Interviewer: The target is the NlpC/P60 domain-containing protein from Photobacterium galatheae.

Target sequence: MKLQLTRRLKRCLSKVLSVYPDGCDMSASEQGFMHNHAFVVLFCAEVEMVKIKWALFFCFRQKWLKVFPLAAVLILAGCSSKPETNDEPVEKTLATQTSSQIPSSIAIQPPPPSFMTVYQSWKGTPYRLGGTTRSGIDCSAFVQLTYSEVYKRMLPRTTSEQSRIGKPVPLSLAKKGDLIFFRTGRTLRHVGIYMGNNAFLHASTSQGVVVSSLDIPYWRRAFWQVRRLQ

Starting minibinder: NEEERERREMIRILEDVKDTLEEMYEEARDMFYSIKRVLREHPGISGSIRSALESQLRFLKHFMEVVREAVDEVQEMIDELRNQ

Predicted complex (target, then binder):
């Protein structure tokens, strides 16, 4: 079991590493160094997971900077807190979901949905990294969708951008509709919508779309900040 | 017992790998949207620069798809271990 699982994992990670172009305009010594490190780390993956994490980060960052020099320069020069809202994500998903909801039978204009109405419509939807649909949705896409449905307001697509809008509010003063953020990994962040009474609505990585409680120690320890948009 | 201890240790290892892949996905997505913002806010960019940025968007989309599939496969490994 352990050897077979290790081989399956190694094949999975090799697919990720194979996406990187081999033909970057780098010296032969730099190319050889990068390939040798990735190869050694993949072989050592059976023994030391910390080395796998570090090599994936190292290979990702080094190849990234070498493959995209123009993008890196423009992003550094143009990196701003200006909102990059509404470009790709939930608009097409919302349109699809809206058209999949009973569009013709609802002749009378329904009232704007509440947060609880959106929850009831979406509960049980599984979590999927980068997802925007009923077959899988991530935390920031679900927040974006929910704010669009309830407030007709378009939020940025990513948790990183959502964490920088509005104004910070102490948790003790949080109210329904505020964005609540968590630290769920070294650089991983998570977002939900505060519902009052220490409850928040989110797409949980383990449970999908759900209402969770800050009274649970995991979420209390992971807590980062609250942001008010209204 | 020893088998259950080994299973829990393997799950922790796979969760660490999944977290790393998710971090890689998030960084690629942030860059994807940053490039899209540059293209939207600077319509005067044209010629080879615009073409290079659009090529980078296609690569980032492909990279994110491959990484997401890896995340899904690692999660399946975790689920299989938890169901034993």
């Amino acid at each position: 079991m352990k050897l077979q699982l290790t081989r399956r994992l190694k094949r999975c990670l090799s697919k990720v590493l194979s996406v990187y172009p081999d033909g970057c305009d780098m010296s032969a010594s730099e190319q050889g160094f990068m390939h040798n490190h990735a190869f050694v780390v993949l072989f050592c993956a059976e023994v030391e997971m910390v080395k796998i994490k570090w090599a994936l980060f190292f290979c990702f960052r080094q190849k990234w900077l070498k493959v995209f020099p123009l993008a890196a320069v423009l992003i550094l020069a143009g990196c701003s807190s200006k909102p990059e809202t509404n470009d790709e994500p939930v608009e097409k998903t919302l349109a699809t979901q809206t058209s999949s909801q009973i569009p013709s039978s609802i002749a009378i204009q329904p009232p704007p949905p509440s947060f609880m109405t959106v929850y009831q419509s979406w509960k049980g939807t599984p979590y999927r990294l980068g997802g925007t649909t009923r077959s899988g949705i991530d935390c920031s896409a679900f927040v974006q969708l929910t704010y669009s449905e309830v407030y007709k307001r378009m939020l940025p697509r990513t948790t990183s951008e959502q964490s920088r809008i509005g104004k910070p509010v102490p948790l003790s003063l949080a109210k329904k509709g505020d964005l609540i953020f968590f630290r769920t990994g070294r650089t991983l962040r998570h977002v939900g919508i505060y519902m009052g009474n220490n409850a928040f609505l989110h797409a949980s990585t383990s449970q999908g779309v759900v209402v969770s409680s800050l009274d649970i120690p995991y979420w209390r320890r992971a807590f980062w900040q609250v942001r008010r948009l209204q | 017992n020893e088998e259950e201890r080994e299973r829990r240790e393997m799950i922790r290892i796979l969760e660490d790998v999944k977290d790393t892949l998710e971090e890689m996905y998030e960084e690629a997505r942030d860059m994807f949207y940053s490039i899209k913002r540059v293209l939207r806010e600077h319509p005067g960019i044209s010629g080879s620069i615009r073409s290079a940025l659009e090529s980078q968007l296609r690569f980032l989309k492909h990279f994110m798809e491959v990484v997401r599939e890896a995340v899904d496969e690692v999660q399946e490994m975790i689920d299989e271990l938890r169901n034993q």

Designer: All structures and binding effects here are computed, and none has been tested experimentally.

Interviewer: Binder Gln56 rests against target Phe68. I'm curious whether Q56E leaves the target bound more firmly than the starting design does.

Designer: No, about as firmly, by prediction. Glu56 only grazes target Val67, and binder Glu27, Ala28 and Ser34 lose contacts, apparently at little cost. The starting design remains our template, the best so far.

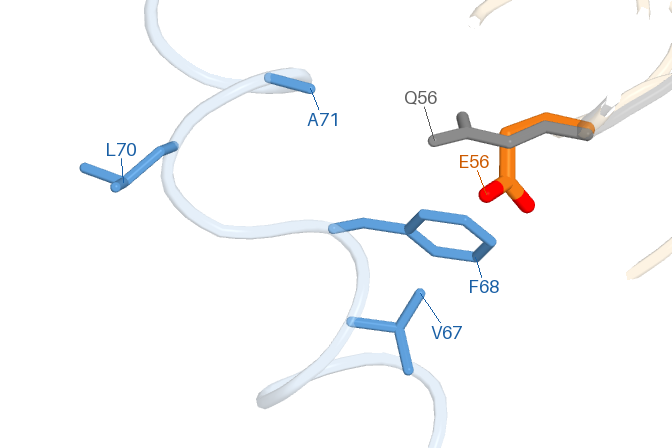
Q56E near target Phe68 and Val67, with the old side chain gray, the new one orange and target residues blue. Throughout, dashed lines are the polar contacts of just the one model drawn; the text goes by what most predictions agree on, which may be fewer bonds.

Interviewer: Binder Leu14 touches target Leu9, Glu23 meets target Phe57 and Leu188, and Leu53 meets target Ala71. Does the L14Y+E23P+L53A variant retain less affinity than the template?

Designer: Yes, it is predicted to retain less, and no reliable pose emerges. Proline may disrupt the first helix, though either leucine replacement could also hurt packing.

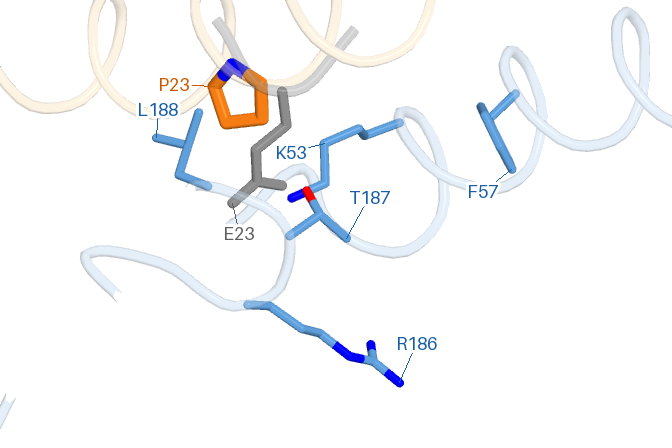
E23P near target Phe57 and Leu188.

Interviewer: Binder Arg29 pairs with target Asp138 and touches Thr158, but lies near the target's positive Arg157. Binder Asp72 pairs with target Arg128. Predict the consequence of R29Q+D72E for engagement.

Designer: Probably much stronger engagement, so this becomes the template. Gln29 keeps the Thr158 contact, Glu72 keeps the salt bridge, and binder Arg68 now reaches target Leu129. Relieving repulsion from Arg157 may outweigh losing Asp138, or glutamate's longer reach may help; their contributions cannot be separated.

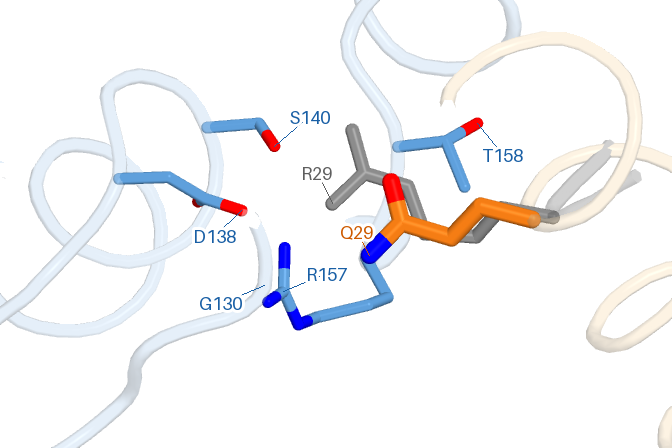
R29Q near target Asp138, Arg157 and Thr158.

Interviewer: Binder Asp19 and Glu22 touch target Leu188, while Arg68 lies against target Leu129 and the like-charged Arg128. In which direction does D19V+E22V+R68E push binding?

Designer: Sharply downward, in the prediction. Glu68 gains a salt bridge with Arg128 and Val22 touches both leucines, but Val19 and binder Glu26 slip away from Leu188. The contacts hardly explain such a drop; valine's poor fit in helices might contribute.

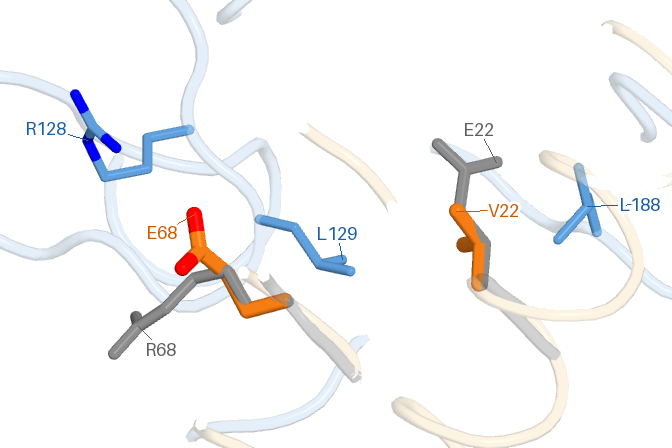
R68E and E22V near target Arg128, Leu129 and Leu188, with the old binder overlaid on the new pose.

Interviewer: Binder Met24 sits against target Leu56 and Phe60. Does M24L leave the target more firmly bound?

Designer: No, modeled binding is about equal, and the template stays. Leu24 keeps only Phe60, which suggests either hydrophobic side chain serves.

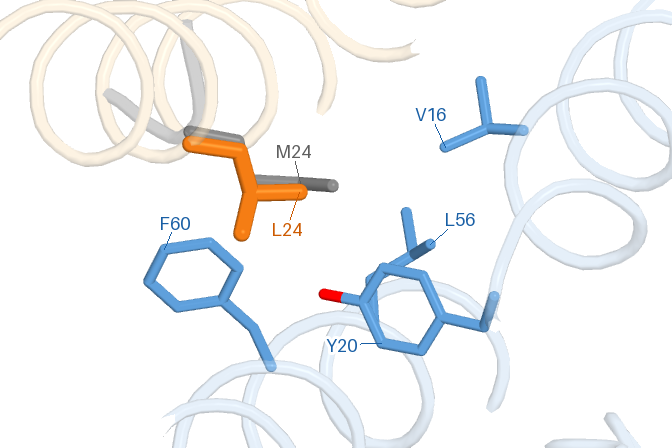
M24L near target Leu56 and Phe60.

Interviewer: Binder Glu27 touches target Phe60 and forms a salt bridge with Arg61. Does E27K retain less affinity?

Designer: No, predicted affinity is about the same. Lys27 finds no lasting partner, so that bridge seems dispensable. We keep the template.

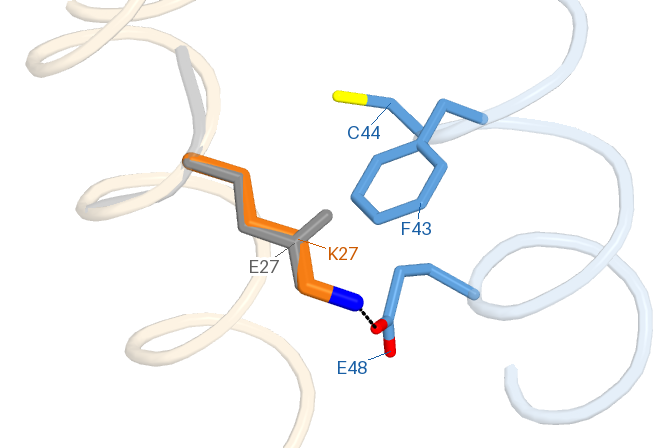
E27K with target Phe43, Cys44 and Glu48, the old binder overlaid on the new pose.

Interviewer: Binder Tyr33 touches target Arg157, and Arg68 meets target Arg128 and Leu129. Binder Glu73 pairs with target Arg8 and touches Cys12. What do you predict for Y33F+R68F+E73D?

Designer: Probably far weaker engagement, with no trustworthy pose. The shorter aspartate may fall short of Arg8, and the phenylalanines remove polar groups, but no single cause is established.

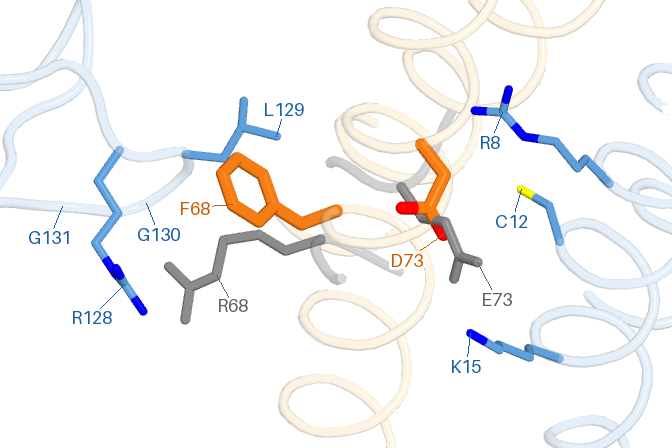
R68F and E73D near target Arg128, Leu129, Arg8 and Cys12.

Interviewer: Binder Leu60 nestles against target Trp64 and Phe68, while Val71 just brushes target Leu129. Which way does L60V+V71K push binding?

Designer: Downward, as modeled. Neither new residue holds a contact, and binder Thr20 leaves target Lys53. Valine may be too short for the aromatic patch, and lysine may be unwelcome beside a leucine.

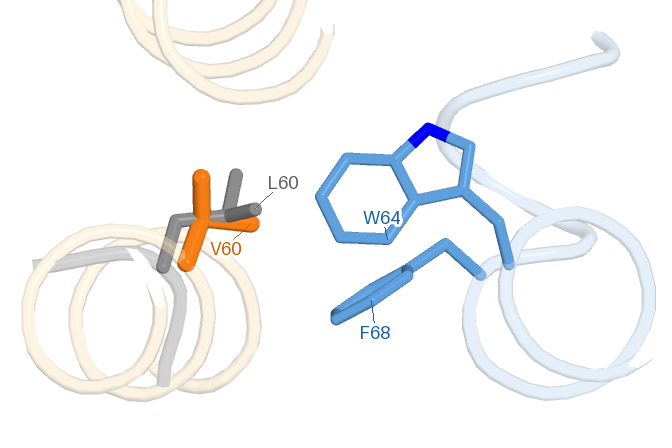
L60V near target Trp64 and Phe68.

Interviewer: Binder Arg68 adjoins target Arg128 and Leu129, and Glu72 pairs with that arginine. Would R68N+E72F hold the target more firmly?

Designer: No, less firmly, by prediction. Asn68 hydrogen-bonds to the Leu129 backbone, but Phe72 has no steady partner, and binder Glu76 loses target Arg8. The missing salt bridges plausibly outweigh the gain.

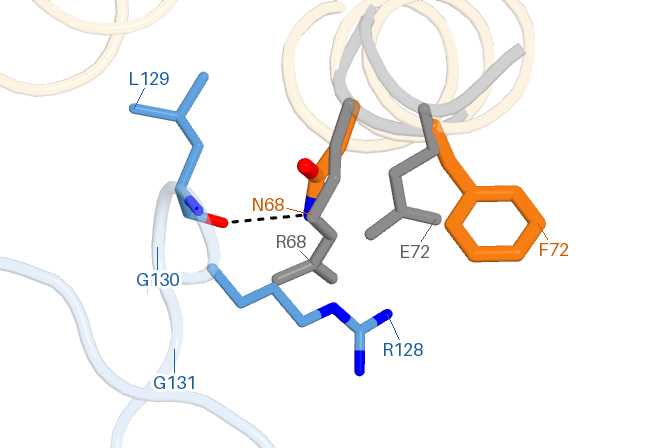
R68N and E72F near target Arg128 and Leu129.

Interviewer: Binder Asp19 touches target Leu188. Does D19F retain less affinity than the template?

Designer: No, the estimate is about level, so the template stands. Phe19 covers target Gly185 as well as Leu188, but extra contact with this loop seems to add little.

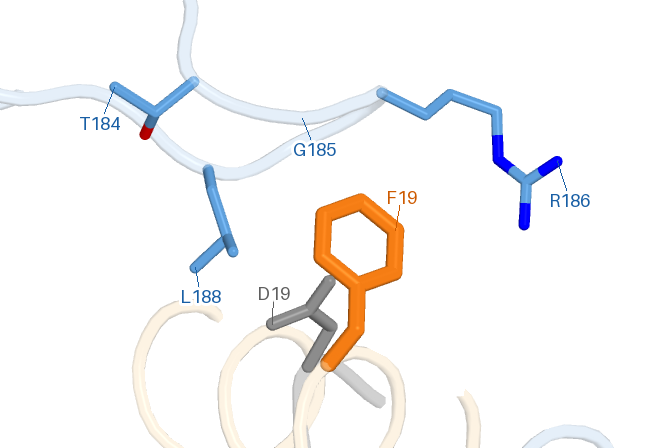
D19F near target Gly185 and Leu188.

Interviewer: Binder Glu22 touches target Leu188, Tyr25 lies on target Leu129 and Gly130, and Glu76 pairs with target Arg8. How would E22D+Y25V+E76R affect engagement?

Designer: It is probably far weaker, and the placement is uncertain. Valine likely cannot cover the loop as tyrosine does, and Arg76 could repel Arg8, but these are only inferences.

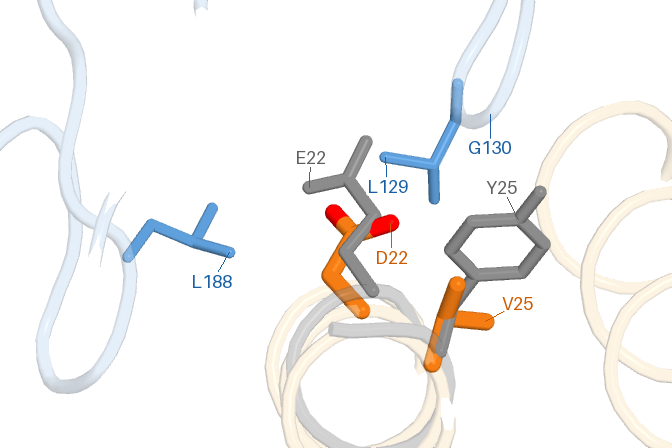
E22D and Y25V near target Leu129, Gly130 and Leu188.

Interviewer: Binder Leu60 contacts target Trp64 and Phe68, and Glu72 pairs with target Arg128. In which direction does L60V+E72K move binding?

Designer: The prediction moves downward. Val60 keeps only Trp64, Lys72 has no stable partner, and binder Arg68 and Glu76 lose target Arg128 and Arg8, respectively. This fits a preference for leucine at 60 and an acid at 72, though neither replacement is tried alone.

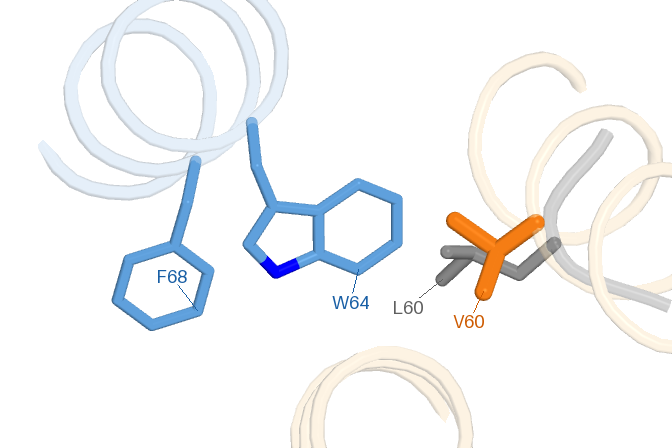
L60V beside target Trp64 and Phe68.

Interviewer: Binder Glu26 leans on target Leu188. I'm curious whether E26Q leaves the target bound more firmly.

Designer: Yes, more firmly in the model, making this the new template. Gln26 keeps Leu188 and hydrogen-bonds to the backbone of target Arg189, although binder Asp19 loses Leu188. Unlike a carboxylate, the amide can donate a hydrogen bond, which may explain the gain.

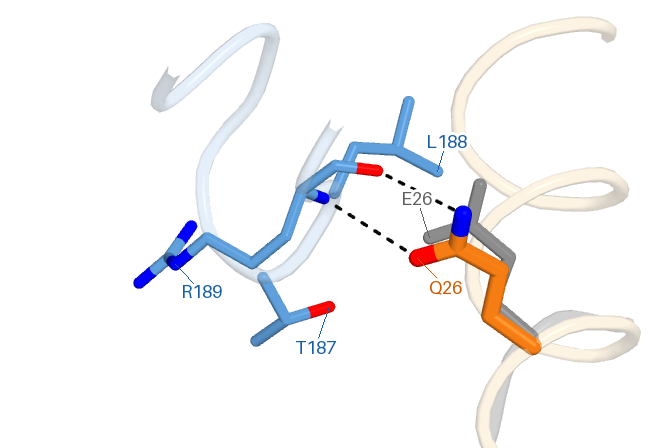
E26Q near target Leu188 and Arg189.

Interviewer: Binder Tyr25 covers target Leu129 and Gly130. Binder Glu73 pairs with target Arg8 and Lys15 and touches Cys12, and Glu76 also pairs with Arg8. Does Y25R+E73G+E76R retain less affinity?

Designer: Yes, far less is predicted, with no dependable pose. The variant removes an aromatic ring and acids facing a positive patch, while glycine may loosen the helix. Any of these could matter.

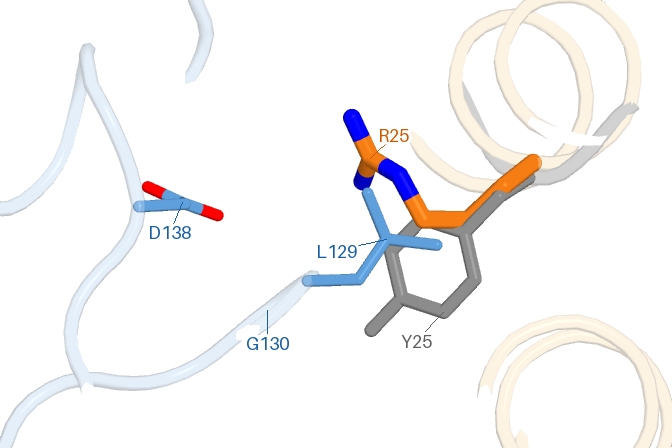
Y25R near target Leu129, Gly130 and Asp138.

Interviewer: Binder Glu22 touches target Leu188, loop residue His42 has no steady partner, and Gln56 now skims target Phe68, Leu70 and Ala71. Predict the consequence of E22M+H42N+Q56M.

Designer: Probably stronger engagement, and it is carried forward. Met22 spans target Leu129 and Leu188, Met56 settles against target Trp64, Phe68 and Ala71, and Asn42 stays clear. Nearby packing shifts too. Flexible, nonpolar methionines plausibly suit these hydrophobic patches, though no replacement earns individual credit.

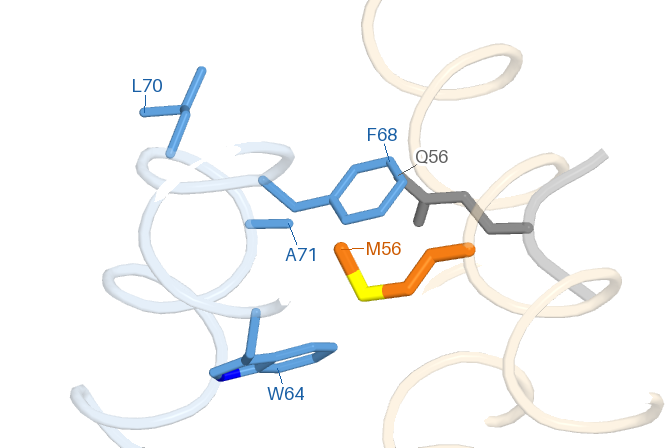
Q56M near target Trp64, Phe68, Leu70 and Ala71.

Interviewer: Which design comes out best overall?

Designer: That one, carrying E22M+Q26-independent changes at 42 and 56 alongside the earlier gains: in full, E22M+E26Q+R29Q+H42N+Q56M+D72E. Its modeled interface is confident, and it is predicted to bind far better than the start.

Final sequence: NEEERERREMIRILEDVKDTLMEMYQEAQDMFYSIKRVLRENPGISGSIRSALESMLRFLKHFMEVVREAVEEVQEMIDELRNQ

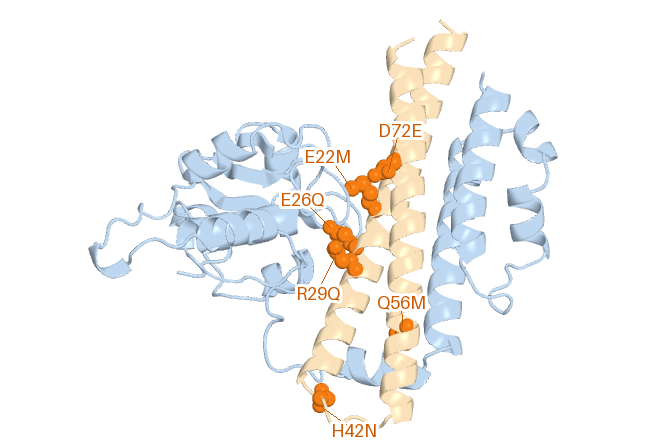
The final complex, with the target pale blue, the binder pale orange and side chains that differ from the start as orange spheres.

Interviewer: What does this target want from a binder?

Designer: The predictions favor hydrophobic coverage of its helices: binder Met56, Leu60 and Phe63 around target Trp64, Phe68 and Phe60, with binder Met10, Leu14, Val17 and Met77 along target Leu5 and Leu9. At the target's loops, they favor binder Met22 and Tyr25 against Leu129, Gln26 by the Arg189 backbone, and neutral Gln29 near Arg157. Binder acids at 72, 73 and 80 complement target Arg128, Lys15 and Arg8. Binder positions 19, 24 and 27 each tolerate the single replacement tried.

They disfavor combinations that shrink Leu60, replace Tyr25 or Arg68, remove the acids at 72, 73 or 76, or put proline or glycine in a helix. Those warnings all come from grouped replacements, so each position's share remains uncertain.